# Side-chain substitutions in a minibinder against NsrR

The target was the HTH-type transcriptional repressor NsrR.

Target sequence: MQLTSFTDYGLRALIYMASLPAERMTSISEVTEVYGLSRNHMVKIINQLSHTGFVTTVRGKNGGIRLGKPASTIRLGDVVRALEPLSLVNCTSDFCHITPACRLKSVLQQAVQNFLKELDNYTLADMVEDNSQLYRLLLVK

Starting binder: GSRERERRRLERRLRELLRRKESMPPDFSEMLREVEEELRRAKGGKEREKLEEKRELIWHIFKREMRSFRRRIRETLRQLRALA

All structures and outcomes here were computed by a predictive model, and none was confirmed by experiment.

## Trial 1

The starting binder, as the first template, received D27->T + I61->Y. D27, on helix 1, had hydrogen-bonded to target S132, while I61, on helix 2, lay against target Y135 and L139. Computed binding went down sharply.

Y61 added a hydrogen bond to target S19, but T27 lost S132, and binder F28 and M31 came away from Y135. The larger ring may have disturbed the packing, though the lost bond could also have mattered.

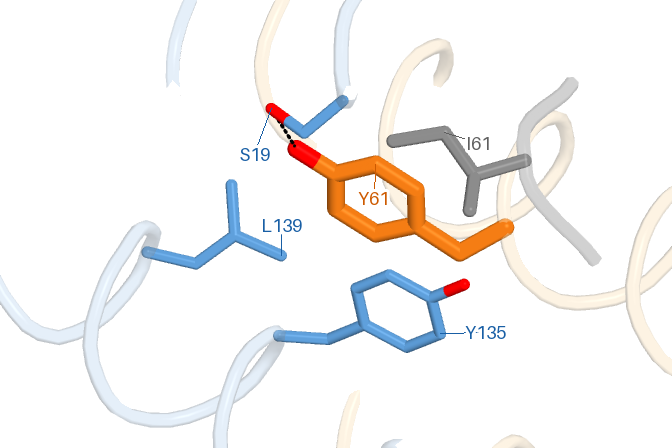
I61->Y beside target S19, Y135 and L139, with the old side chain gray, the new one orange and target residues blue. The close-ups each come from a single predicted structure, whose polar contacts are dashed; the text counts only contacts that most of the models share.

## Trial 2

R20->N + E65->K replaced a salt bridge partner of target D130 and a glutamate that hydrogen-bonded to target Y135 and the D130 backbone. The variant ranked far worse and could not be placed reliably. Lysine cannot accept hydrogen bonds and asparagine carries no charge, so both attachments probably suffered.

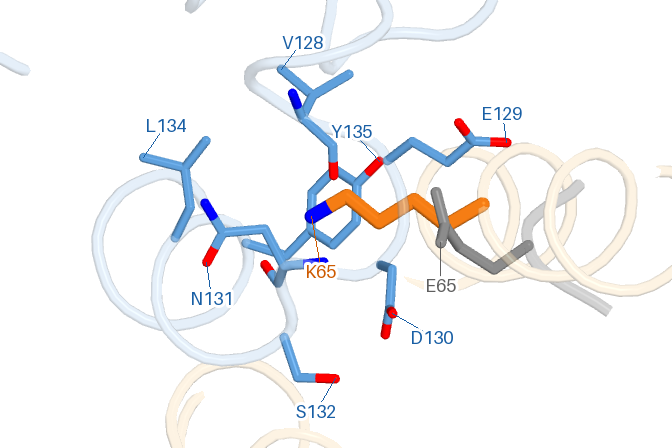
E65->K overlaid on the template's pose, near target E129, D130 and Y135.

## Trial 3

E34->F + R72->N altered the binder residues that formed salt bridges with target R136 and E129, respectively. The predicted effect was negative.

F34 still rested on target V140, but N72 only grazed E129. Both bridges were gone, as was the one from binder R71 to E129, suggesting that nonpolar contact could not make up for the lost charge pairing.

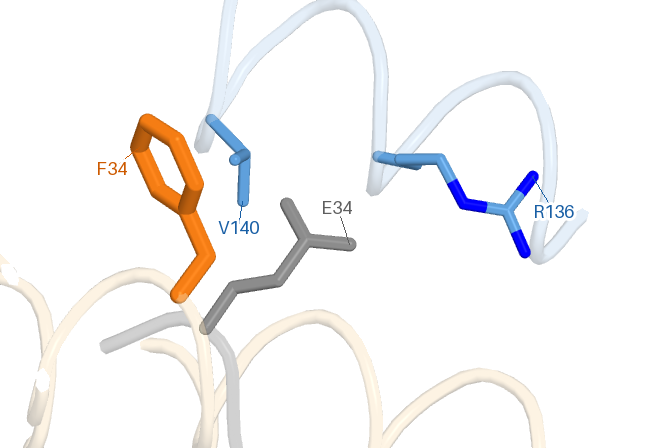
E34->F with target R136 and V140.

## Trial 4

In E34->N + E53->H, the original glutamates had paired with target R136 and R24, respectively. The combination was computed to be highly unfavorable, and no dependable binding arrangement emerged. Largely neutral side chains were presumably poor partners for those arginines.

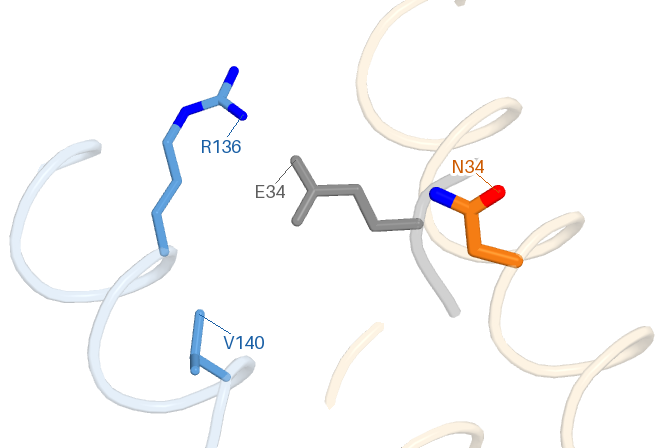
E34->N with target R136 and V140.

## Trial 5

R20->K + E65->N returned to the binder residues holding target D130 and Y135. Computed binding fell steeply, leaving the binder's position uncertain. Keeping a positive charge at position 20 was not enough: asparagine may have been too short at 65, or arginine's particular geometry may have mattered.

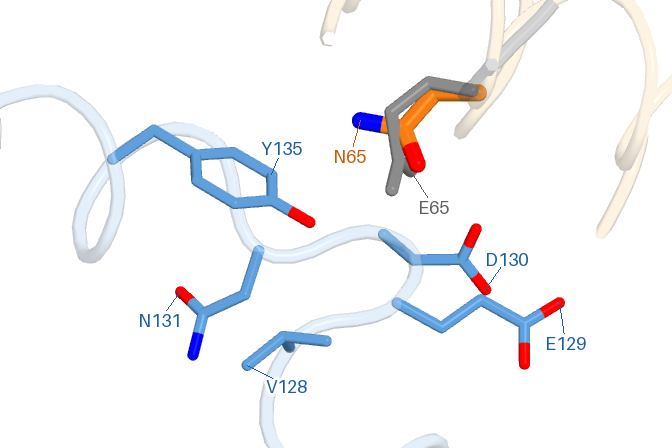
E65->N near target E129, D130 and Y135.

## Trial 6

Next came R64->W + S68->K on helix 2. R64 had hydrogen-bonded to target Y135 and the backbone of S19 and L20, and S68 to target E129. The variant was far inferior by the score, with no trustworthy model of the complex. A rigid indole probably could not reproduce arginine's link between two stretches of the target, although K68 may have contributed.

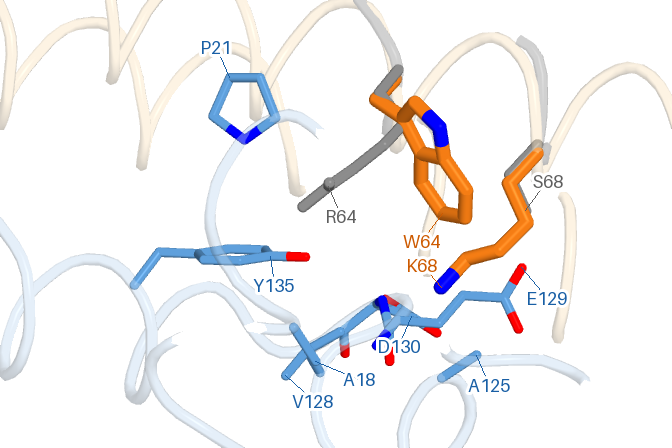
R64->W + S68->K overlaid on the template's pose, near target A18, P21, E129 and Y135.

## Trial 7

D27->E + L57->I lengthened the acid bonded to target S132 and reshaped a helix 2 side chain lying against target P21 and R24. Computed binding went up, and this design became the template.

E27 kept the S132 hydrogen bond, while I57 extended its packing to target L20 and L139. Isoleucine's branching plausibly fitted this nonpolar patch better, but the substitutions were not tested separately.

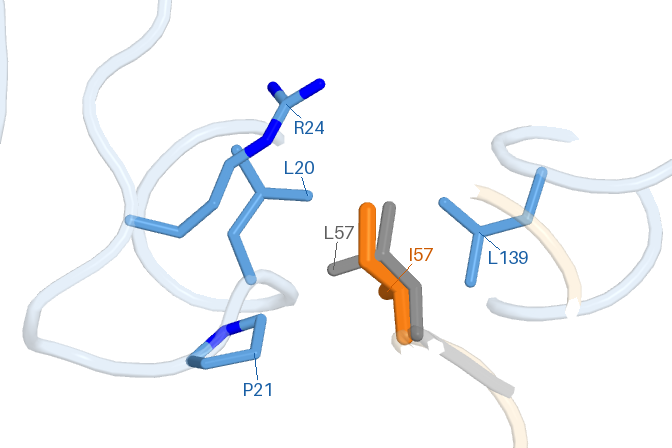
L57->I among target L20, P21, R24 and L139.

## Trial 8

E30->A + I61->F changed a helix 1 residue without a lasting target contact and the isoleucine resting on target Y135. The predicted effect was strongly negative.

A30 also stayed clear of the target. F61 spread onto target S19, L20 and P21, while binder R64 lost its backbone hydrogen bonds there and binder F28 left Y135. As in trial 1, a ring at 61 seemed to gain contacts at its neighbors' expense.

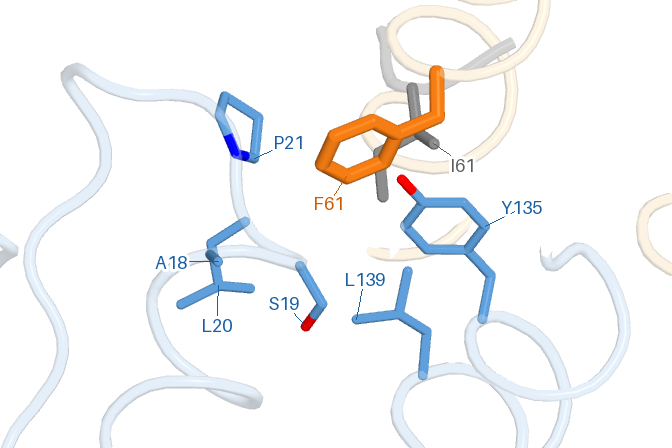
I61->F near target S19, L20, P21 and Y135.

## Trial 9

Before I58->W + S68->Y, binder I58 had leaned on target L139 and S68 had hydrogen-bonded to target E129. The pair ranked much worse and gave no reliable placement. Large rings may have crowded the contact face of helix 2.

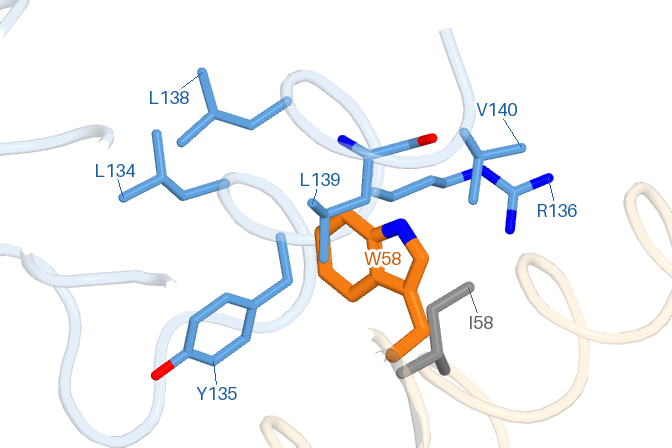
I58->W overlaid on the template's pose, near target Y135, L138 and L139.

## Trial 10

R64->Q + F69->Y shortened the residue linking target S19, L20 and Y135, and added a hydroxyl to the ring against target D130. Computed binding dropped greatly, and the arrangement of the complex was unresolved. Glutamine probably lacked the reach for arginine's hydrogen bonds, while the part played by Y69 was unclear.

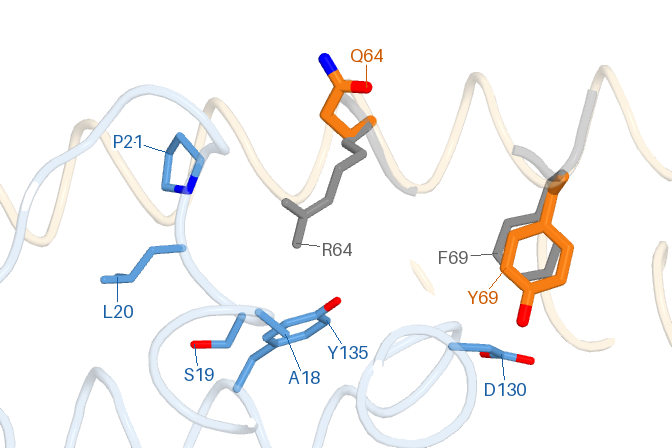
R64->Q + F69->Y overlaid on the template's pose, near target S19, L20, D130 and Y135.

## Trial 11

I57->L + S68->A involved the isoleucine touching target L20, P21, R24 and L139, and the serine bonded to target E129. The result was inferior by the score.

L57 no longer reached L20 or L139, A68 made no persistent contact, and binder K54 lost its hydrogen bond to the L139 backbone. Either reduced packing or the missing polar bonds could explain the decline.

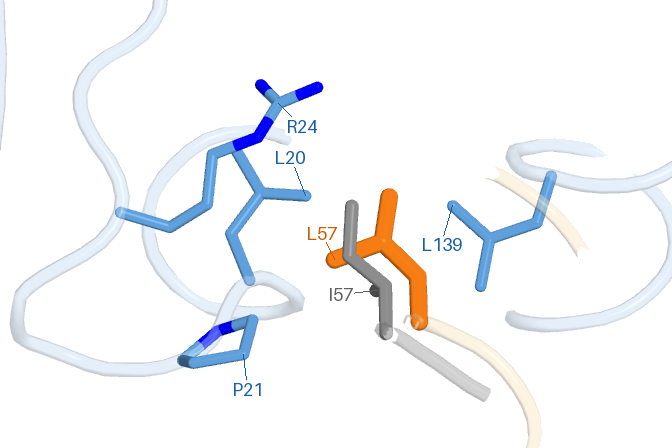
I57->L among target L20, P21, R24 and L139.

## Trial 12

I57->D + H60->F put an acid into the same largely nonpolar patch and replaced the histidine lying on target P21. The change was computed to be unfavorable.

F60 stayed on P21, and D57 formed a salt bridge with target R24 but gave up L20 and L139. Binder K54 again lost its backbone bond. The new charge pair apparently did not repay these losses.

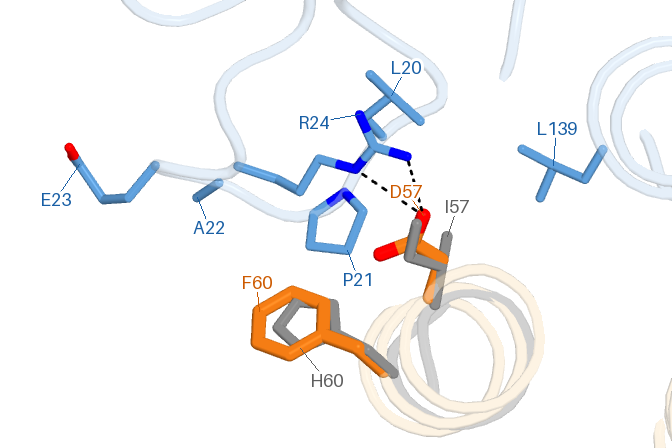
I57->D + H60->F near target L20, P21, R24 and L139.

## Trial 13

With E30->Y + I58->A, the old glutamate had no regular target partner, whereas the isoleucine touched target L139. The variant ranked far worse and could not be positioned with confidence. Lost packing on L139 was a plausible cause, though an effect of Y30 could not be excluded.

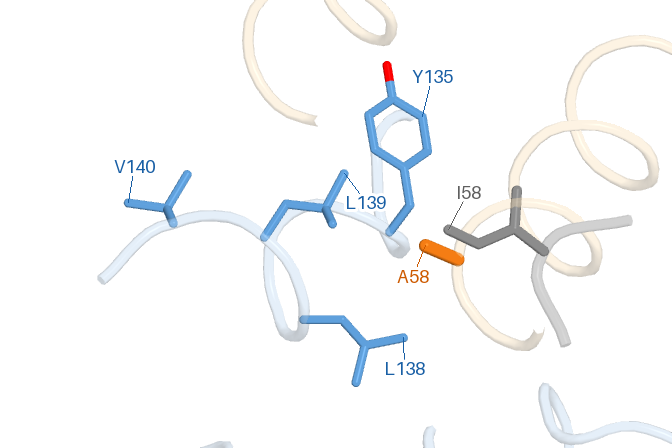
I58->A near target Y135, L138, L139 and V140.

## Trial 14

E27->K + I57->L reversed the charge of the residue bonded to target S132 and exchanged the isoleucine spanning target L20, P21, R24 and L139. Computed binding went down.

K27 touched S132 without a hydrogen bond, and L57 again fell short of L20 and L139. This supported a preference for isoleucine, without separating it from the loss at 27.

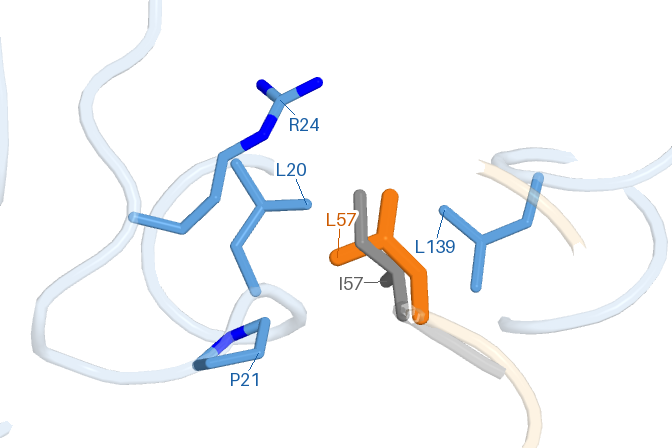
I57->L with target L20, P21, R24 and L139.

## Trial 15

H60->G + M66->K removed the side chain on target P21 and replaced a helix 2 methionine with no sustained target contact. Computed binding was essentially unchanged, and the template was retained.

G60 only brushed P21, and K66 found no partner. Binder I61 now touched P21 and R64 bonded to the target A18 backbone, so the histidine's contact was perhaps minor or compensated.

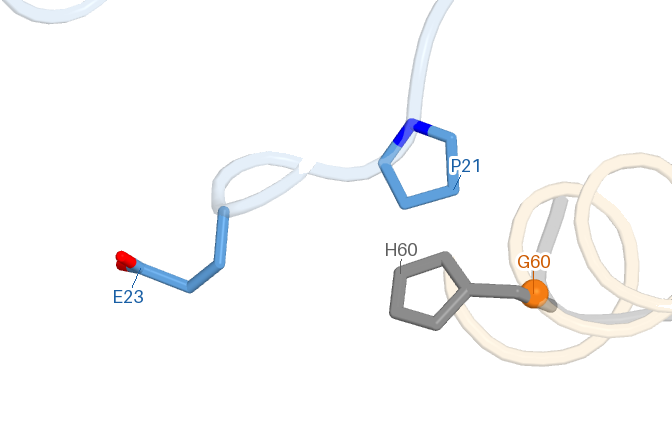
H60->G beside target P21 and E23.

## Trial 16

E53->F + I57->G changed the salt bridge partner of target R24 and the isoleucine against target L20, P21, R24 and L139. The predicted effect was severely negative, with no credible placement. Losing both charge pairing and packing probably undermined this patch, and glycine may also have loosened the helix.

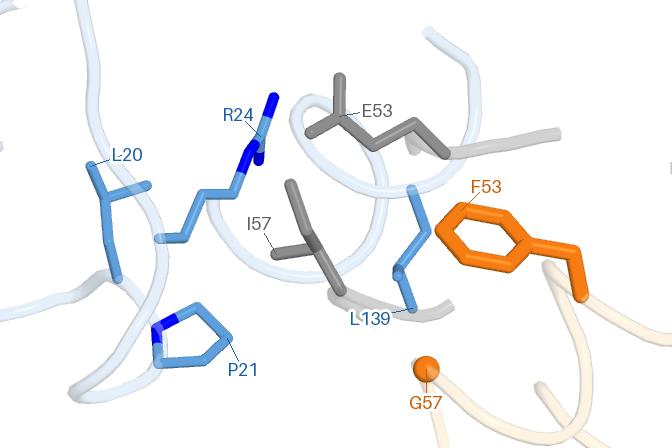
E53->F + I57->G near target L20, P21, R24 and L139.

## Trial 17

E16->Y + E38->Q lay on helix 1, where E16 had no stable target contact and E38 just skimmed target V140. The variant ranked better and became the template.

Y16 hydrogen-bonded to target D130, and Q38 to the V140 backbone. Both substitutions exchanged an acid for a neutral side chain able to donate a hydrogen bond, which likely helped secure the edges of the interface. Their separate shares were unknown.

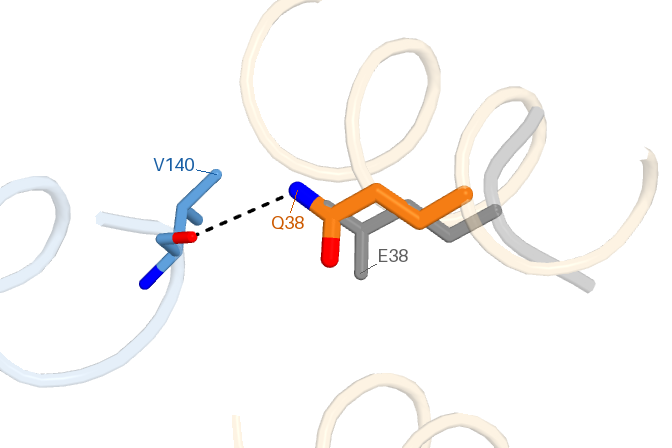
E38->Q beside target V140.

## Trial 18

F28->L + R64->Q altered the binder ring resting on target Y135 and the arginine bonded to target S19, L20 and Y135. The pair was computed to be very unfavorable, and the binding geometry was uncertain. As in trial 10, glutamine probably failed to span R64's partners, and leucine may have covered Y135 less well.

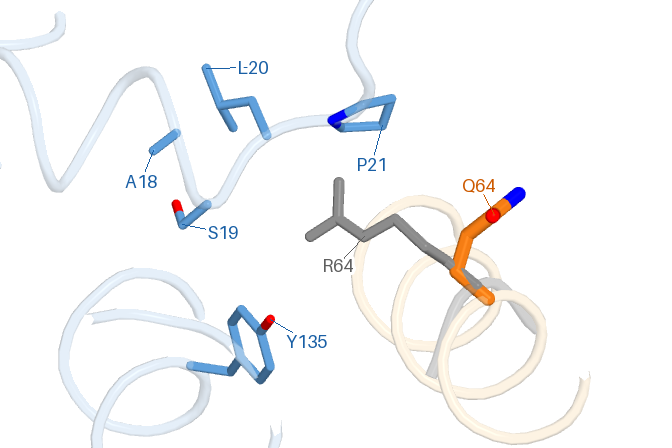
R64->Q overlaid on the template's pose, near target S19, L20 and Y135.

## The final design and what the target favored

The best design came from trial 17. It carried E16->Y + D27->E + E38->Q + L57->I and ranked far better than the start, with a confidently predicted interface.

Final binder: GSRERERRRLERRLRYLLRRKESMPPEFSEMLREVEEQLRRAKGGKEREKLEEKREIIWHIFKREMRSFRRRIRETLRQLRALA

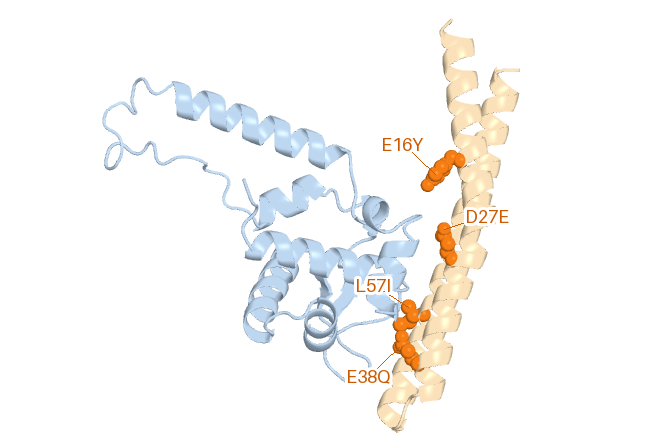
The final complex, with the target pale blue, the binder pale orange and side chains that differ from the start as orange spheres.

The predictions favored a nonpolar center, with binder F28, M31 and I61 on target Y135, I58 on target L139, and I57 reaching from target L20 and P21 to L139. Beside it, they favored arginine at binder position 64 and glutamate at 65, each hydrogen-bonded to Y135 and the target backbone.

Around this center, the preferred designs matched charges: binder R20 and R72 with target D130 and E129, and binder E34 and E53 with target R136 and R24. Binder E27, Y16 and Q38 supplied hydrogen bonds, while positions 60 and 66 appeared tolerant.

Because substitutions came in pairs, these individual preferences remained inferences. The predictions argued against aromatic rings at 61, very large or small residues at 58, leucine, aspartate or glycine at 57, replacing R64 or E65, and stripping away the surrounding salt bridges.